The starting design was a 122-residue nanobody that sat against a largely helical patch of its target, a bacterial surface antigen domain-containing protein.

Target sequence: MQFQFLRPTTALCILLGGICQPAQALELRWLQYSPVRYFTDKDWDMMKETARQLLNSGKDGDSATWENPESGNQGSLRALSTIEKGGTTCREAEITNQAKKRSGTSRFIFCRQADGTWKISR

Starting nanobody: QVQLQESGGGLVQPGGSLRLSCAASGYISGGQALNWVRQAPGEGREWVSGIWVRGDLPYYADSVKGRFTIARDNVKNTLYLLMDSLKSDDTAVYYCARVVPDTEDDDVTYYWGQGTQVTVSS

This is the structural model for those sequences.
């Protein structure tokens, strides 16, 4: 549950008929639905290398996958679009990850850096 | 124990910009998330933005998406929040929070900084 759904003037009032529960304001729903919370270091390394290869060499519409048999975790990436802006190349990619029983899909914008690496801008 | 110290708050006019910093005093492992959470007067805490340390994967509340940018400087061990197009309802104390997920279940532990005041006023 997102924090915005846990900003509960009503819940504070109900609990102040007795006592309001401050802990509900701390529930970070994006962590709850993010499979990467269960990623091992090797999972992160495999995902980042897969992203690097796709962003360097893939066309818009291309996909790449990774799977870590040690953890049972896996992911896929799909290049969606490419924008050239003031000499900077930025690419939107969709990342779907799976760990344990959780799966999540998010979109990120990667922009190429002067040293040839990619950083997430948004 | 890692300590978090926010800075960069201040008084700014609507439409203005600020950069908040959160310096960490020790190592933060890749399985953790760093967050900005804000609290306006008389309200509960509202999550603003978060980032997974390992992959620098940023996430934003809908109310700030497109206006705020979260970033990390791994060398300086510092989390940033770049705030553009500020509005009066962005006025709040901004906290840096380190979130440590439990690897075996859905529990998380929160570690908070001291907060920095942002005031957006004409």
């Amino acid at each position: 549950m997102q924090f915005q759904f846990l900003r509960p003037t009503t819940a504070l009032c109900i609990l102040l008929g007795g006592i309001c529960q401050p802990a509900q304001a701390l529930e970070l729903r994006w962590l709850q639905y993010s499979p990467v919370r269960y990623f091992t270091d090797k999972d992160w390394d495999m995902m980042k290398e897969t992203a690097r290869q796709l962003l360097n060499s893939g066309k818009d519409g291309d996909s790449a996958t990774w799977e870590n048999p040690e953890s049972g975790n896996q992911g896929s990436l799909r290049a969606l679009s490419t924008i050239e802006k003031g000499g900077t190349t930025c690419r939107e990619a969709e990342i779907t990850n799976q760990a344990k029983k959780r799966s999540g899909t998010s979109r990120f914008i990667f922009c190429r850096q002067a040293d040839g690496t990619w950083k997430i801008s948004r | 124990q890692v300590q978090l110290q926010e800075s960069g708050g201040g008084l700014v006019q609507p439409g203005g910009s600020l950069r908040l910093s959160c310096a960490a005093s020790g190592y933060i492992s890749g399985g953790q998330a760093l967050n900005w959470v804000r609290q306006a007067p008389g309200e509960g805490r509202e999550w603003v933005s978060g980032i997974w340390v390992r992959g620098d994967l940023p996430y934003y509340a809908d109310s700030v998406k497109g206006r705020f940018t979260i970033a990390r400087d791994n060398v300086k061990n510092t989390l940033y929040l770049l705030m553009d197009s500020l509005k009066s309802d962005d006025t709040a104390v901004y906290y840096c929070a380190r979130v440590v997920p439990d690897t075996e279940d859905d529990d998380v532990t929160y570690y908070w900084g001291q907060g920095t005041q942002v005031t957006v006023s004409s």

Numbering runs sequentially along each chain rather than following an antibody scheme. CDR2 was central, with binder W52 nestled among target W30, L31, S34, V36, R37 and W44, and binder R54 forming a salt bridge to target D45. CDR3 added hydrogen bonds to target R37 and Y38. Every structure and binding effect here comes from computation, not experiment.

## Round 1: G31->N + P58->I

With G31->N + P58->I, predicted affinity improved over the start. Binder G31 had no steady partner, whereas N31 hydrogen-bonded to the target backbone at V36, R37 and F39, and both bonded to and lay against target W44. An amide suits exposed backbone because it can donate and accept hydrogen bonds. Binder I58 kept proline's contact with target I120 but lost target F108. The pose also shifted, so neither edit can take sole credit. Both were carried forward.

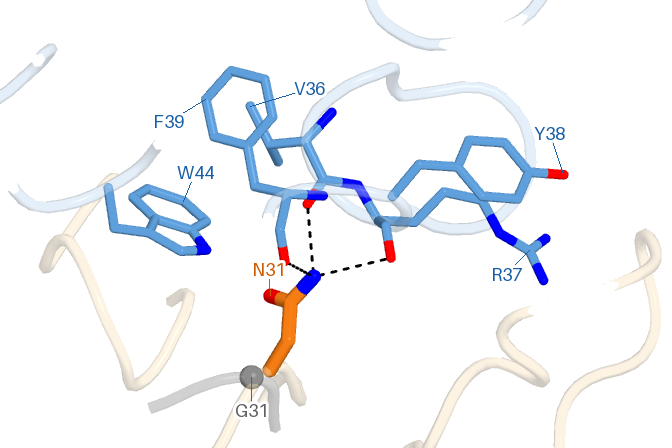
G31->N beside target V36, R37, F39 and W44, with the old side chain gray, the new one orange and target residues blue. Throughout, dashed lines are the polar contacts of just the one model drawn; the description keeps to bonds found in a majority of the models.

## Round 2: N35->F + L57->T + D105->F + Y110->Q

The binder was changed by N35->F + L57->T + D105->F + Y110->Q, and predicted binding was severely impaired. No reliable pose emerged. Binder L57 had rested on target W44, M47 and F108, a greasy patch that the smaller, more polar threonine might cover poorly, though any of the edits could be responsible.

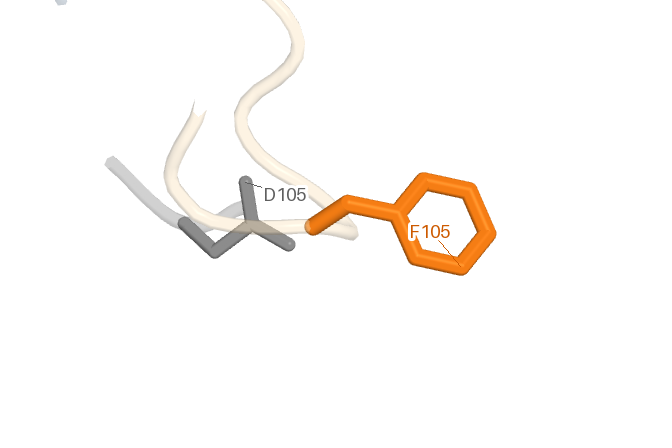
D105->F laid onto the earlier pose, with no target residue close enough to draw.

## Round 3: W52->F

After W52->F, the binder was predicted to hold the target more loosely than the best design so far. Phenylalanine kept target W30, L31, V36 and W44 and picked up S34, but lost R37. Binder N31 also stopped lying against target W44. Tryptophan's larger ring probably filled this site better, and it stayed.

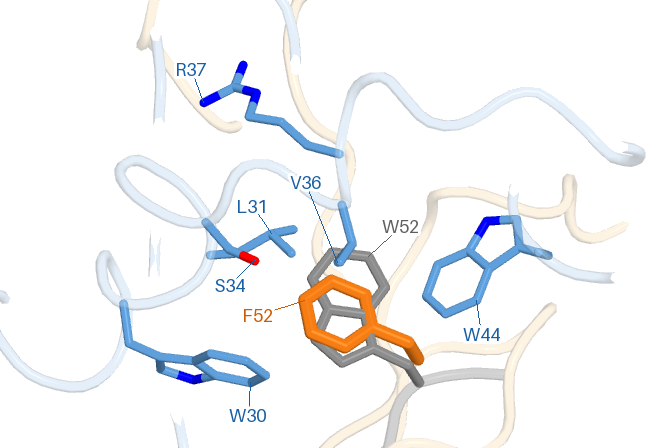
W52->F among target W30, L31, S34, V36, R37 and W44.

## Round 4: D56->G

For D56->G, the computed binding outlook was positive, and the edit was kept. This CDR2 position only grazed target I120 before and after, so the contacts don't explain the gain. Glycine may have let the loop turn more comfortably.

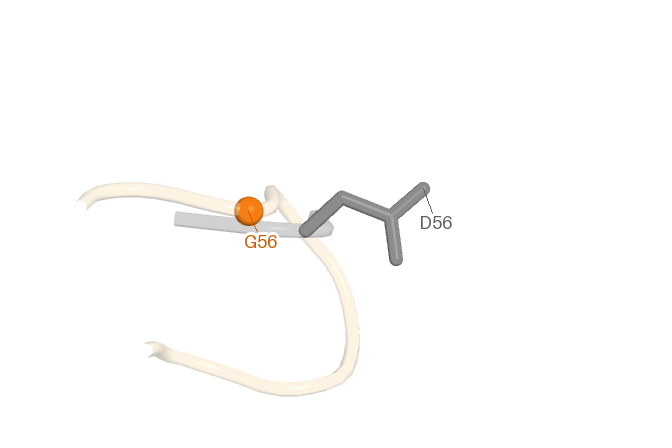
D56->G, with no target residue near enough to show.

## Round 5: N31->F + L57->I + Y59->G + Y110->A

N31->F + L57->I + Y59->G + Y110->A was evaluated against the best design so far, and the prediction was strongly unfavorable. Binder F31 lost asparagine's hydrogen bonds, G59 lacked the ring that had lain on target W30 and F108, and binder A110 no longer reached target L28. Binder I57 still covered target W44 and F108 and added M47. The combined losses presumably outweighed the scattered new contacts.

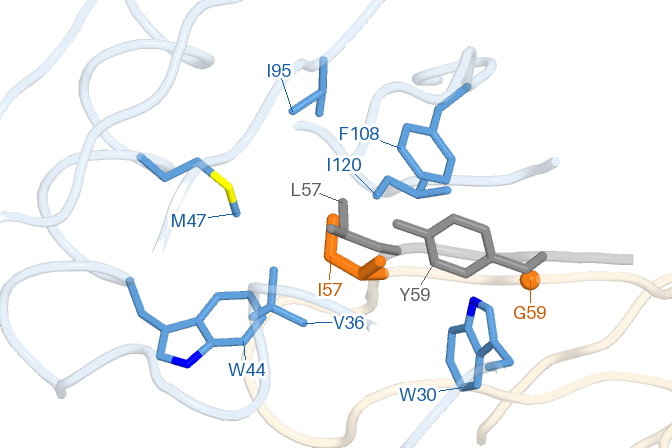
L57->I + Y59->G near target W30, W44, M47 and F108.

## Round 6: N35->F + G56->I + L57->M + I58->W

With N35->F + G56->I + L57->M + I58->W, predicted affinity fell far below that of the best design so far. The variant could not be placed reliably. Binder L57 and I58 had fitted against target W44, F108 and I120, and the added bulk may have crowded that fit.

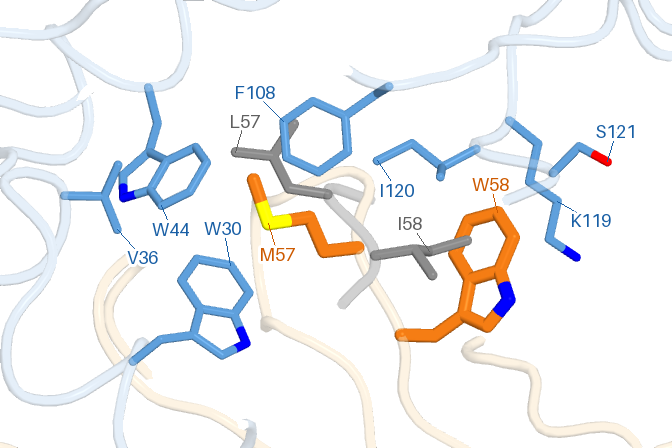
L57->M + I58->W near target W44, F108 and I120.

## Round 7: Y59->L

Changing the binder by Y59->L impaired predicted binding. Tyrosine had spanned target W30 and F108, while leucine reached only W30. New contacts elsewhere, including a salt bridge from binder D107 to target R7, did not make up the difference. A flat ring seemed better suited to linking the two target aromatics, and tyrosine stayed.

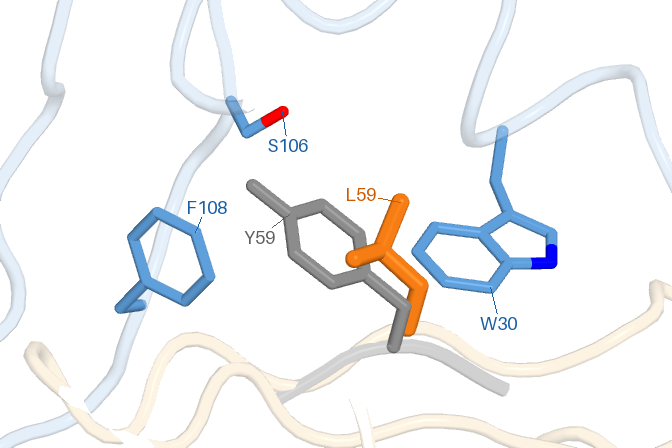
Y59->L beside target W30, S106 and F108.

## Round 8: G56->N + Y59->T

After G56->N + Y59->T, the modelled grip was far looser than that of the best design so far. Binder T59 kept target F108 but lost W30, and the pose moved. Binder N56, like glycine, only brushed target I120. Losing the aromatic span again looked costly, though giving up glycine may have contributed.

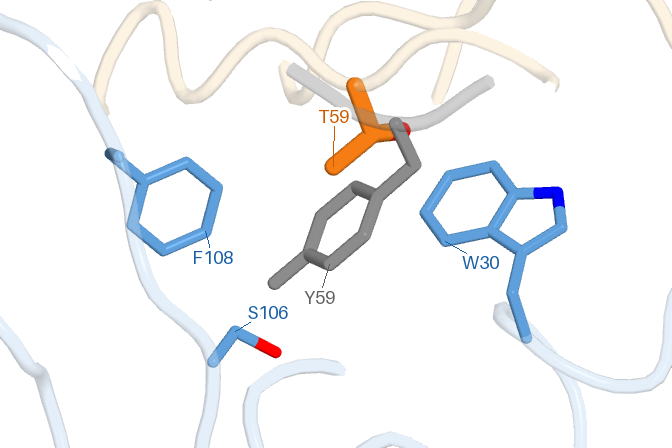
Y59->T beside target W30, S106 and F108.

## Round 9: N31->Q + R54->Y + G55->Y + Y59->W

For N31->Q + R54->Y + G55->Y + Y59->W, the computed binding outlook was strongly negative. There was no trustworthy pose to inspect. Binder R54 had formed salt bridges with target D41 and D45, which neutral tyrosine cannot do, but that was only one possible cause.

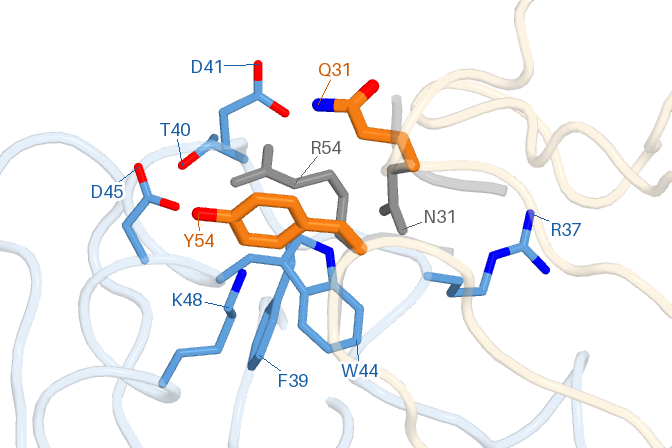
N31->Q + R54->Y laid onto the earlier pose, near target F39, D41, W44 and D45.

## Round 10: N31->M + R54->Y

When N31->M + R54->Y was evaluated, the predicted effect on binding was very unfavorable. The placement was again uncertain. The pair removed both the amide that bonded to the target backbone and the charge that matched target D41 and D45, plausibly leaving this polar patch poorly partnered.

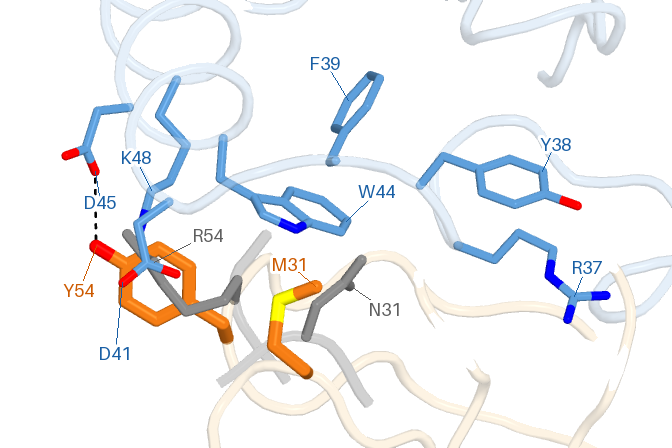
N31->M + R54->Y near target R37, F39, D41, W44 and D45.

## Round 11: N31->R + D107->S + V108->Y + Y110->E

With N31->R + D107->S + V108->Y + Y110->E, predicted affinity stayed about level with the best design so far, and the edits were not kept. Binder R31 traded asparagine's hydrogen bonds for contact with target T40. In CDR3, S107 preserved a backbone hydrogen bond to target R37, and binder Y108 settled on target L31, which valine had only skimmed. Binder E110 lost target L28. Gains may have offset losses, so asparagine's network was apparently not indispensable.

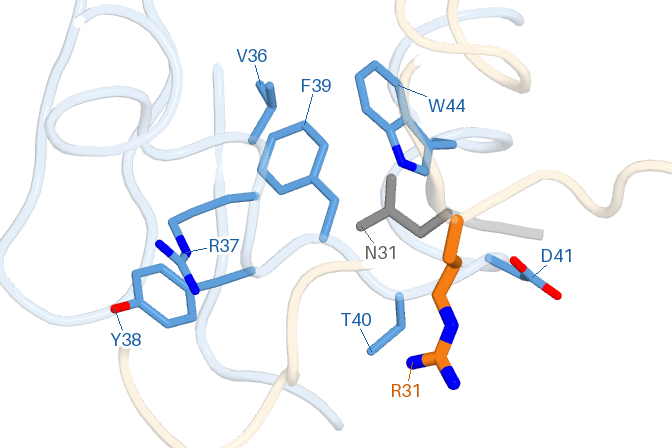
N31->R near target V36, R37, F39, T40 and W44.

## Round 12: G55->R + Y59->V

The binder was changed by G55->R + Y59->V, and a large predicted loss of binding followed. No dependable pose was found. Binder G55 had sat at the fringe of target W44, K48 and I120, where arginine might meet crowding or repulsion from the lysine. Valine also removed the ring at binder position 59.

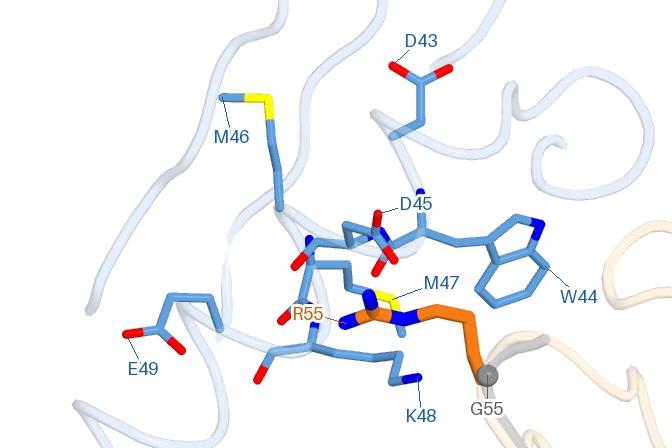
G55->R laid onto the earlier pose, near target W44, M47 and K48.

## Round 13: N31->H + V108->K

After N31->H + V108->K, the binder was expected to hold on far more loosely than the best design so far. Histidine kept the hydrogen bond to target F39 and added one to D41, but lost those to V36, R37 and W44. Binder K108 reached target L31 but put positive charge near target R37, whose backbone hydrogen bonds with binder D105 and D106 disappeared. Repulsion may have unsettled CDR3.

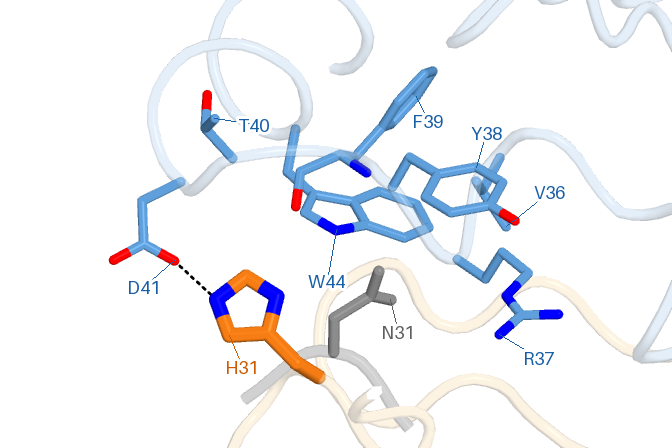
N31->H near target R37, F39, T40, D41 and W44.

## Round 14: G55->R + L57->W

For G55->R + L57->W, the predicted binding outlook was sharply negative. Without a credible pose, the cause remained unclear. Both edits enlarged CDR2 residues facing the target helix around W44, where there may have been too little room.

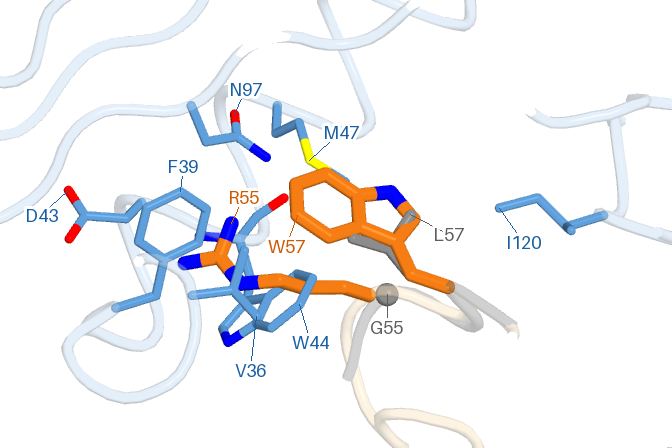
G55->R + L57->W laid onto the earlier pose, near target W44, M47 and I120.

## Round 15: A33->R + N35->Y + G55->I + Y59->M

A33->R + N35->Y + G55->I + Y59->M was evaluated for binding, and the computed call was strongly unfavorable. The complex could not be modelled with confidence. Binder A33 and N35 had lightly touched target W30, so larger side chains there or at binder G55 might have obstructed the approach. The ring of binder Y59 was also gone.

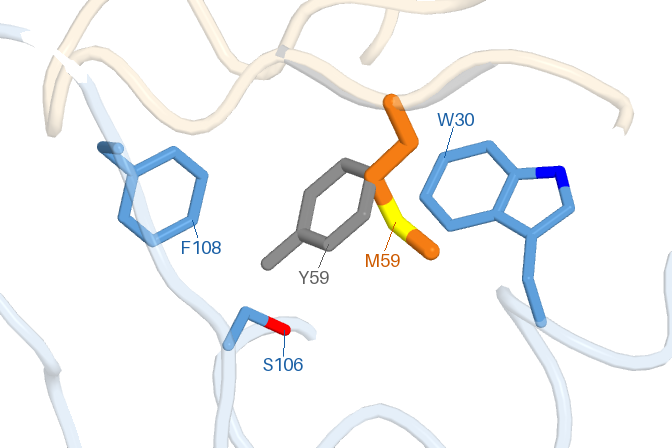
Y59->M laid onto the earlier pose, beside target W30, S106 and F108.

## Round 16: P101->F + D102->S + E104->D + Y110->E

With P101->F + D102->S + E104->D + Y110->E, predicted affinity improved over the best design so far, and these CDR3 edits were kept. Binder F101 retained proline's contact with target R37 and added L31, a natural hydrophobic partner for its ring. Binder position 110 switched from target L28 to F5. As before, binder position 102 only grazed target R37, and position 104 had no steady partner.

The pose shifted, bringing binder framework R45 against target E27. Binder D105 and D106 lost their backbone hydrogen bonds with target R37, and binder D106 lost its salt bridge to target R102. Better packing may have outweighed those losses, but no edit was tested alone.

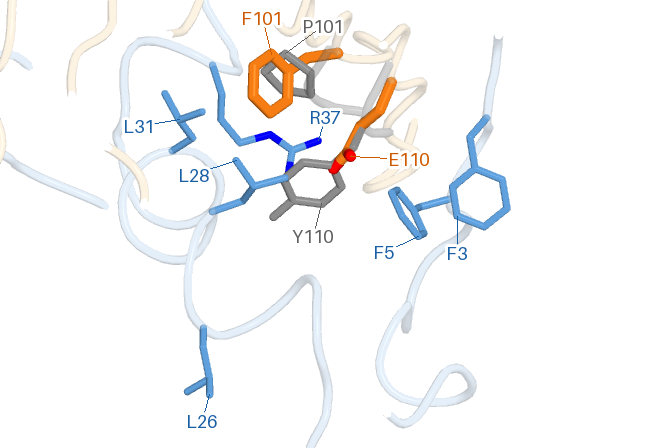
P101->F + Y110->E near target F5, L28, L31 and R37.

## What this target wants

The best design overall came from round 16 and was predicted to bind far better than the start. It carried G31->N + D56->G + P58->I + P101->F + D102->S + E104->D + Y110->E.

Final sequence: QVQLQESGGGLVQPGGSLRLSCAASGYISGNQALNWVRQAPGEGREWVSGIWVRGGLIYYADSVKGRFTIARDNVKNTLYLLMDSLKSDDTAVYYCARVVFSTDDDDVTEYWGQGTQVTVSS

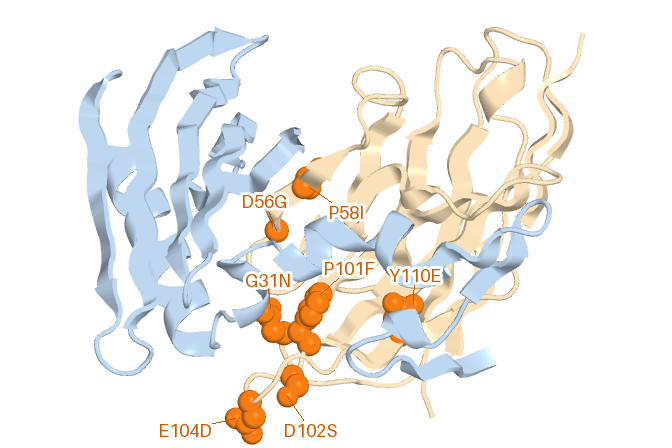
The whole final complex, with the target pale blue, the binder pale orange and side chains that differ from the start as orange spheres.

The predictions favored large aromatics over the target's hydrophobic surface: binder W52 against target L31, V36, R37 and W44, and binder Y59 across target W30 and F108. These two and glycine at binder position 56 had the clearest support, from single edits.

Less directly, they favored aliphatic side chains at binder 57 and 58 over target W44, F108 and I120, a small amide at binder 31 for the target backbone, and a positive charge at binder 54 for target D41 and D45. In CDR3, the preferred combination put a ring at 101 against target L31 and R37.

The modelling argued against shrinking binder W52 or Y59. More tentatively, since those edits came in groups, it disfavored bulk at binder 35 and 55 and positive charge beside target R37.